# A minibinder against spectinomycin phosphotransferase

The starting design is an 82-residue helical minibinder that rests its first two helices, and the loop between them, against spectinomycin phosphotransferase from Nocardioides. All structures and binding effects described here are computed, and none has been measured in the laboratory.

Target sequence: MHEPPAHVGDQDVLDTVRATWLPDADTATHLPVGFGAHHWAASVAGERRLFVTLDGLGDRRSTDSLTAAYRAAATLAADGLEFVHASLPPLTVPFADDLLSATPWVDGHRPERLDREVTSTMLARLHATPPPEGTPRWRPLVGPDLAEDLACRARTTWDGGPFSARAQAALRSHLAAIDTWVTRYHRLAEEAASRPVVPTHGEPDVHNQLLTDRGTLLVDWESLQLAPAERDLRALDAGGPMTEMFDLEWRLDEVQQYAERFQQPHTGGADDLEAVEGLVEELERPDWHEPSDRP

Starting binder: GMTRESMEAALEILEAFMAAGPYGPYSSMEMRMIMRALARVAREMDKDGEADEDILEFKTLKGSFARKNLEKLRDFLKKKLA

Predicted complex (target, then binder):
Amino acid sequence: MHEPPAHVGDQDVLDTVRATWLPDADTATHLPVGFGAHHWAASVAGERRLFVTLDGLGDRRSTDSLTAAYRAAATLAADGLEFVHASLPPLTVPFADDLLSATPWVDGHRPERLDREVTSTMLARLHATPPPEGTPRWRPLVGPDLAEDLACRARTTWDGGPFSARAQAALRSHLAAIDTWVTRYHRLAEEAASRPVVPTHGEPDVHNQLLTDRGTLLVDWESLQLAPAERDLRALDAGGPMTEMFDLEWRLDEVQQYAERFQQPHTGGADDLEAVEGLVEELERPDWHEPSDRP
Amino acid sequence: GMTRESMEAALEILEAFMAAGPYGPYSSMEMRMIMRALARVAREMDKDGEADEDILEFKTLKGSFARKNLEKLRDFLKKKLA
């Protein structure tokens, strides 16, 4: 997040870092990165040592599930997958209502473009690795009742902010399409139950890669799950029914999250405007995964 | 086409993205939002005949984040908003 969290001071983070990973830490500096979670650099004598993340808890993740994902990633790294930039033990620590985690600080930068060969090689190695014990298993992110839920909510007055009415109208105009997508998604998710599962990152794209002097690292292992390989390979434009399922999951999950966003208080700033325009564009995007058009 | 409001929002998002360190932005939804904003700008540049091959690639939600390309998108927006 560009702004630090309102209820968390840098000193609170530093105290936790000192108690947990780095007793000699003398500063924790909030990193004003564009969007996403809150992060700090923890330093010793002016040298950055840790990248610290505030992990949100909610309906999708618990302490146990997040810790299990981070443990599996740490095992993968220890067993020889050098591109797995895993969290340090203790893997999660309580912090207010959420969790802190830390990775070693590494100097590097985001790739300018996805390197398909490098990414394919990393993913082939990941997917060929026997899953660590206790690796979380992927489950559908979107429930079978999403279209009914949105239809019910769309009958109420949305007064969260400047884009509430626009988002509500777009959702109401697409309730039949959303129902079709949910039905198709769950049919494909049933097929996934009979598919081989492998360790998957979930988001192995450019924003989760770090170019370093020693090669490319894959970061942010919070979503490490046993799933069909297409959960990762869709980033490389893999085809097939499991890619279609994960693309539908992505679409439906975005619809679900933006419905919540625009029903809740929002100010109508730049992020809100881009999000409502993105929601409308996604709802109106021609289906690129019609069943008759897929191998 | 983009409205002035949409161009102002895209410029704010693009400048924040250009200022981000190696670890941000990190959510897939935020990255998707950024890529959509860049695609909208690239479509406007194409309409105006100002999009080279590197800029045209953003229209497909792809493209190189090389600083020179991000600067072309930013400079176009600044010109349109001047």

Binder helix 1 lies along the target helix bearing A270, L273 and E274. Helix 2 presents R32, R36, R40 and R43 to an acidic surface formed by target E254, E277, E281 and E282. The connecting loop reaches toward target F51 and R110, while binder F65, in a later loop, pairs its backbone with that of target E112.

## Helix 1 and the surface around target A270

Round 1 makes the replacements A9W and A37N, and predicted binding is much weaker than for the starting design, our baseline. The tryptophan keeps target A270 but trades L273 for E274, to which the asparagine also hydrogen-bonds. Binder E5, E12 and I13 all lose their contacts, which suggests that the added bulk unseats helix 1, though either replacement could contribute.

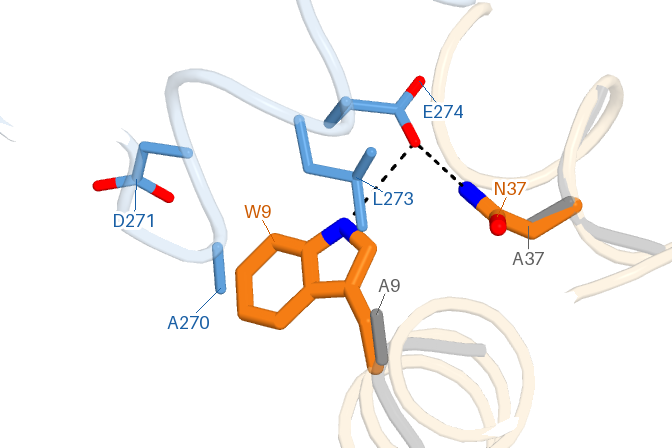
A9W and A37N beside target A270, L273 and E274, with old side chains in gray, new ones in orange and target residues in blue. Each close-up shows one of several predicted models, with close polar atoms joined by dashes; some don't hold up in repeat predictions, and the text doesn't count them.

In round 2, A9T with I13T is expected to reduce affinity. Binder T9 holds target A270 but lets go of L273, and T13 loses the isoleucine's contact with target E274. Threonine's polar hydroxyl may be a poor substitute for hydrocarbon where these helices meet. The baseline stays.

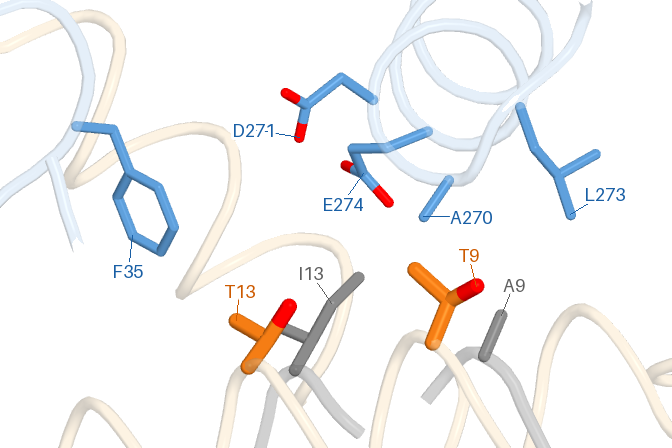
A9T and I13T near target A270, L273 and E274.

## Helix 2 and its flanking contacts

Round 3 combines A16R, M29F, M33F and F65L, and the set is predicted to be beneficial. Where alanine had no stable partner, binder R16 forms a salt bridge with target D271 and leans on H2 and F35. Binder F29 keeps target E254 and Q257 while exchanging Y258 for W250. Binder F33 and L65 retain their predecessors' partners, including the backbone pairing with target E112. The new charge pair and the more rigid rings are both plausible contributors, and all four replacements enter the baseline.

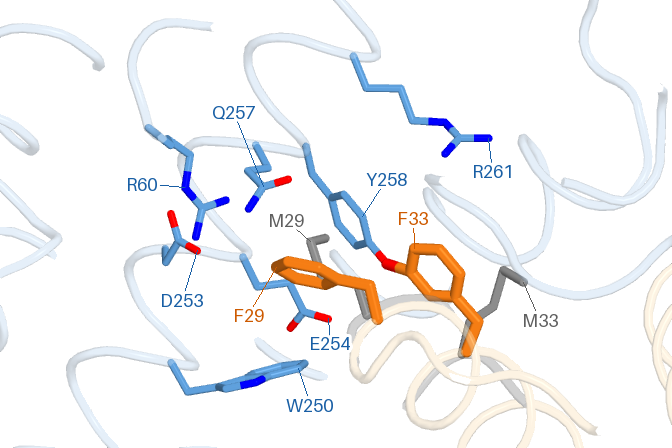
M29F and M33F, shown with target W250, E254, Q257 and Y258.

Round 4 introduces Y26L, F33M, I34V and A66P; predicted binding is weaker, and none is kept. Binder positions 33 and 34 both lose target F35, the methionine settling against D271 and E274 and the shorter valine finding no lasting partner. Position 26 remains peripheral, and P66 still meets target E112. Thinner packing around target F35 is a reasonable, unproven explanation.

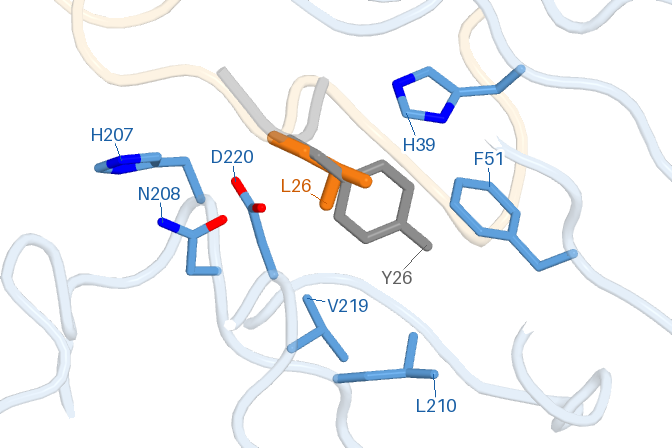
Y26L near target H207, N208 and D220.

Round 5 pairs R40L with L65D and is predicted to be deleterious. Leucine gives up the salt bridges to target E274, E277 and E281. Aspartate gains one to target R110 but abandons the backbone pairing with E112. The whole binder shifts, and its E57 parts from target R113. That rearrangement may matter more than any single charge pair, and the baseline is unchanged.

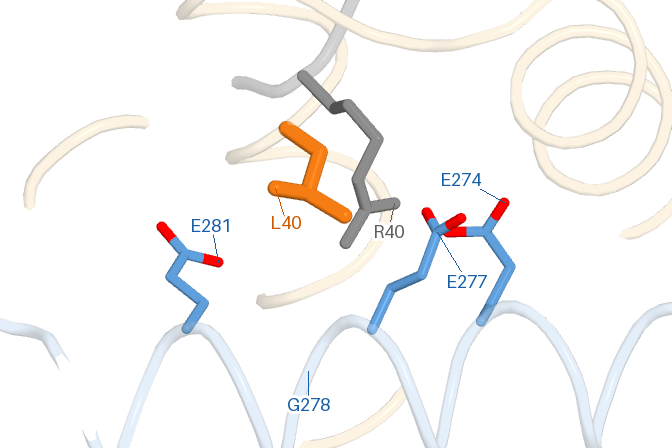
R40L facing target E274, E277 and E281.

For round 6, S28D and L61K are predicted to be neutral and are not adopted. Serine's hydrogen bond to target E203 gives way to a carboxylate close to that same acid, but the aspartate also hydrogen-bonds to target H207 and N208. Repulsion and new bonding may roughly cancel. Binder position 61 makes no stable contact in either form.

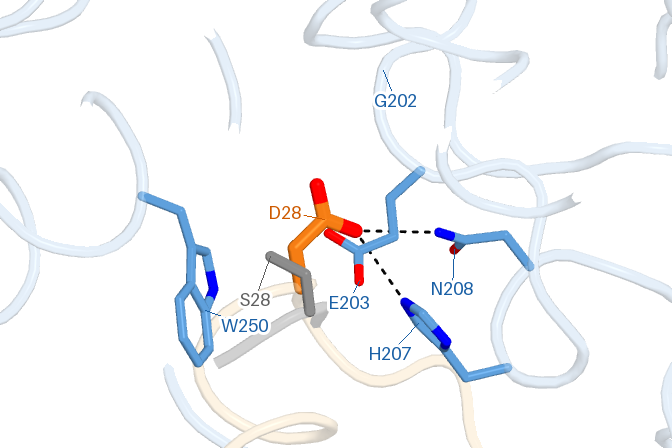
S28D among target E203, H207 and N208.

## The loop between helices 1 and 2

Round 7 tries P25A and F29Y, with predicted binding essentially unchanged, so the baseline stands. Proline only grazed target R110 and H207, whereas alanine rests on H39. Tyrosine keeps target E254 but loses W250 and Q257. Either these differences are minor or they offset one another.

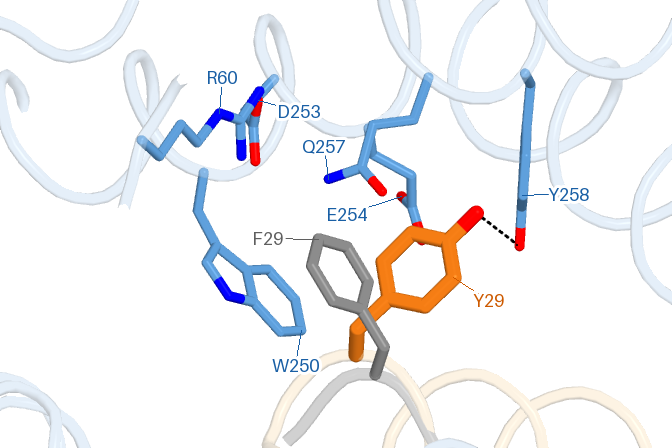
F29Y alongside target W250, E254 and Q257.

Round 8, R16A with P25S, is expected to reduce affinity and is set aside. Alanine loses the salt bridge to target D271 and the contact with F35. Binder S25 meets target H39, just as A25 did in the neutral round before, so losing the arginine is the likelier cause.

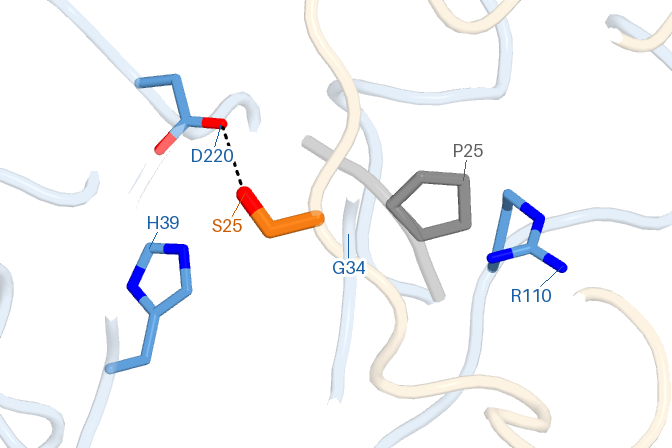
P25S with target G34, H39, R110 and D220.

Round 9 brings Y23A and P25R, and predicted binding is stronger. Removing the tyrosine costs its contact with target W105, but the arginine extends to F51 and V219, which the baseline proline does not engage. Binder P22 gains a backbone hydrogen bond with target R110, while binder S28 loses its bond to target E203. Arginine may suit this site because its long aliphatic stem can cover nonpolar residues while its charge sits near target D220. Both replacements join the baseline.

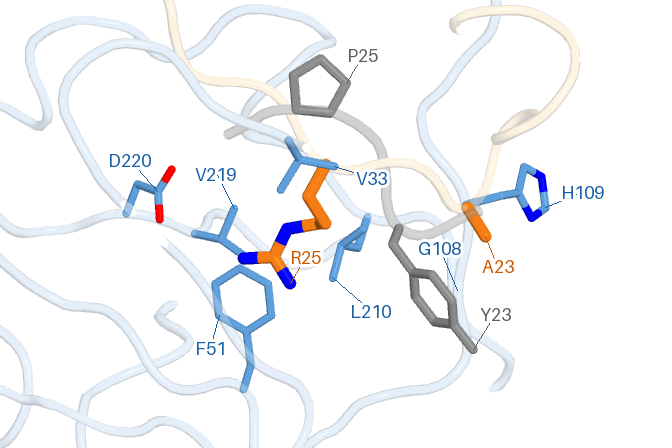
P25R and Y23A near target F51, G108, H109, V219 and D220.

## The contact face of helix 1

In round 10, A9E and I13A are predicted to be strongly deleterious. Glutamate preserves the contacts with target A270 and L273, but binder A13 no longer reaches E274. Binder R16 and F33 both lose target D271, and binder E12 loses target A270. A gap at position 13 and an extra negative charge beside an acidic helix could each loosen this face, and neither replacement is retained.

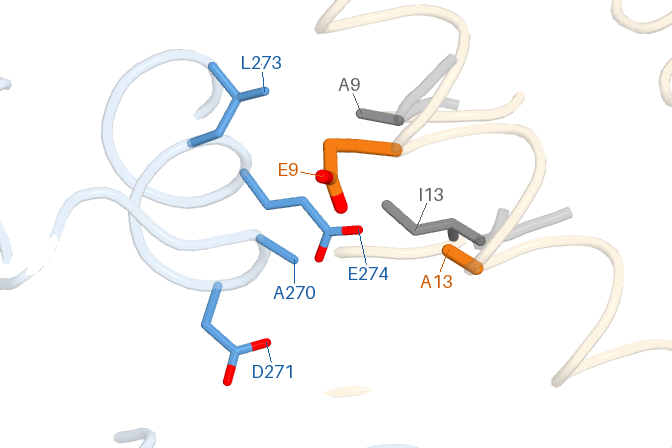
A9E and I13A opposite target A270, D271, L273 and E274.

Round 11 makes E12R, I13F, A23V and L65I, which together are expected to reduce affinity sharply. Binder R12 largely withdraws from target A270, and F13 contacts target F35 in place of E274. Binder V23 stays marginal, and I65 preserves the backbone pairing with target E112, so suspicion falls on helix 1. Each replacement of I13 has lost its contact with target E274, although none was made alone. The baseline holds.

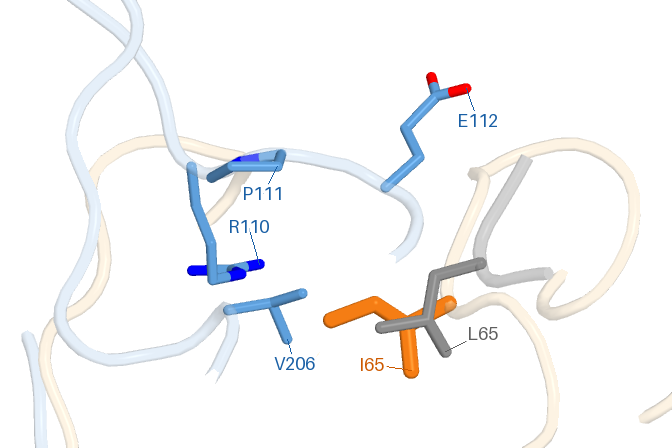
L65I beside target R110, P111 and E112.

## Helix 2 and the acidic surface

Round 12 tests A23K with R40E, a pair predicted to be neutral and not carried forward. Lysine, like alanine, only skims target G108 and H109. Glutamate replaces the arginine's salt bridges with like charges near target E274 and E277. The contacts do not explain why this is tolerated, but the result suggests that those bridges contribute less than their appearance implies.

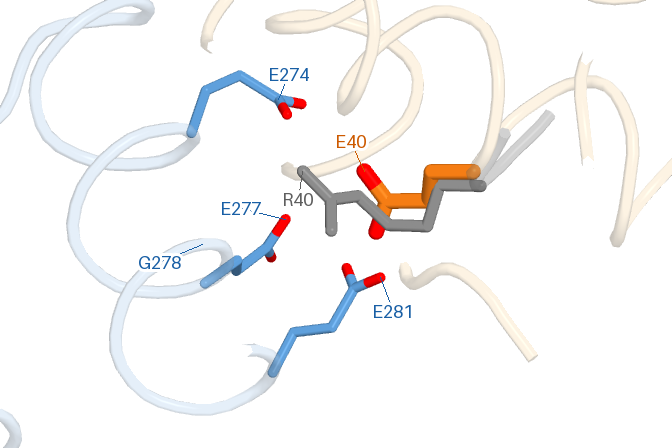
R40E facing target E274, E277 and E281.

With F29M and E30Y in round 13, predicted binding is about the same, and the baseline remains. Methionine covers target E254 and Q257, as phenylalanine does, and adds Y258. Tyrosine keeps target F35 while losing G34. Binder position 29 therefore seems not to require a ring.

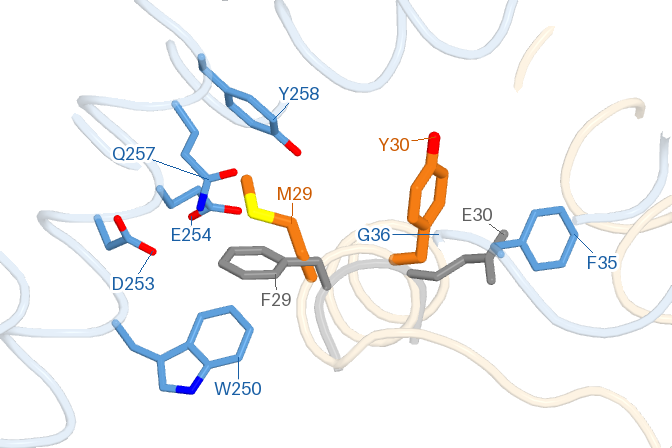
F29M and E30Y with target F35, E254, Q257 and Y258.

Round 14 introduces A37V and K47R and is expected to enhance affinity. Valine sits against target E274, as alanine did, while position 47 has no stable target contact before or after. Binder S6 switches from target E277 to E274, binder A9 switches from target L273 to E274, and binder R40 loses its bridge to target E277. A snugger fit around that central glutamate is the natural inference, though an indirect effect of K47R cannot be excluded. Both enter the baseline.

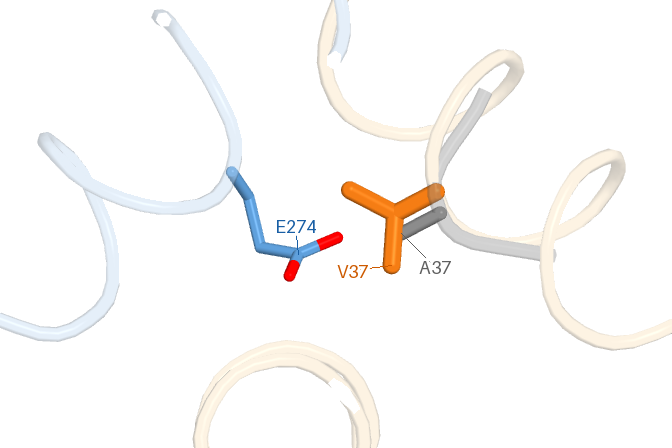
A37V against target E274.

## The amino end of helix 2

Round 15 combines S28R and E30S; predicted binding is weaker, and the pair is dropped. Arginine reaches target W250 and bridges to D253, but it sacrifices serine's hydrogen bond to H207 and approaches the positive R60. Binder S30 keeps target F35 and bonds to the G36 backbone, while binder G24 loses its bond to target R110. The lost hydrogen bonds and the repulsion may outweigh the new contacts.

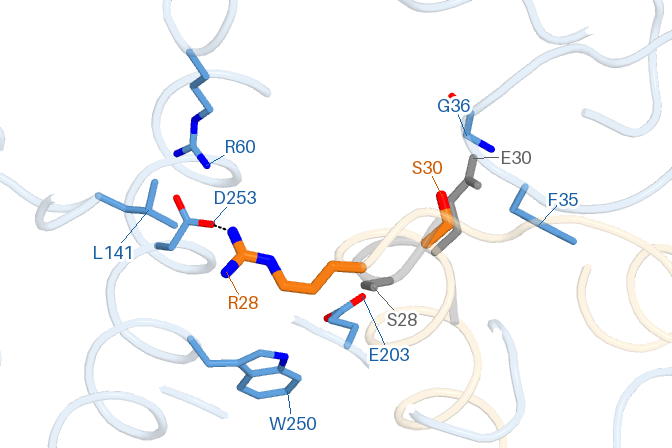
S28R and E30S near target F35, G36, R60, E203 and D253.

In round 16, G21A with F29V is predicted to be deleterious, leaving the baseline in place. Valine only brushes target Q257, where phenylalanine covers E254, Q257 and Y258. Alanine loses glycine's backbone bond to target R110, and binder F17 and P22 also disengage from that residue. Valine is probably too short, and the loop may need glycine's conformational freedom, but the two effects cannot be separated.

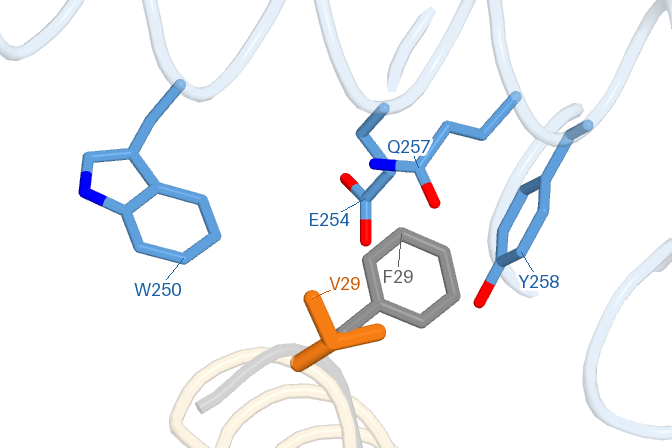
F29V opposite target W250, E254, Q257 and Y258.

## The whole interface

The best design is the baseline from round 14, carrying A16R, Y23A, P25R, M29F, M33F, A37V, K47R and F65L. Its predicted binding is much stronger than that of the starting design, and its interface is modelled with confidence.

Final binder: GMTRESMEAALEILERFMAAGPAGRYSSFEMRFIMRVLARVAREMDRDGEADEDILEFKTLKGSLARKNLEKLRDFLKKKLA

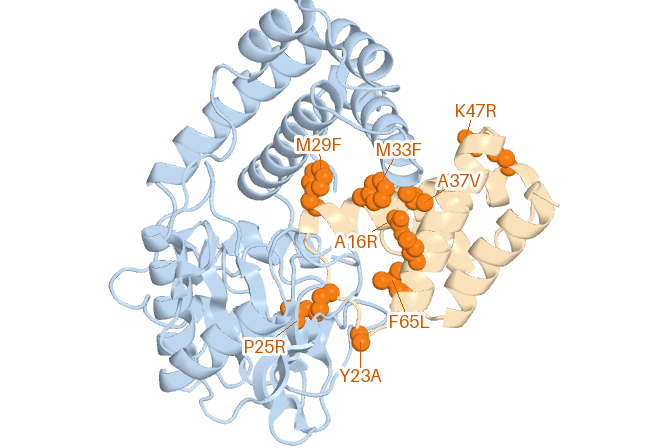
The final complex, with the target in pale blue, the binder in pale orange and side chains that differ from the start as orange spheres.

The predictions favor a close fit against the target helix around A270, D271 and E274. On the binder, that means a small A9, an aliphatic I13, a compact nonpolar V37 and the ring of F33, with R16 pairing with target D271. Every large predicted loss involves binder position 9 or 13, although replacements always come in groups and individual roles remain inferred.

In and just beyond the binder's connecting loop, the models favor G21 and backbone hydrogen bonds to target R110, a small polar residue at 28, and R25, which in the final complex lies on target F51 and V219 and bridges to D220. Binder position 29 appears to need reach toward target E254, which phenylalanine, methionine or tyrosine can supply. Binder L65 keeps the backbone pairing with target E112. The helix 2 arginines complement the acidic surface, though R40 appears dispensable and R32, R36 and R43 are untested.

The predictions argue against bulky or polar replacements at binder positions 9 and 13, shortening the side chains at 13, 16 or 29, and gaining a salt bridge at 28 or 65 at the expense of existing hydrogen bonds.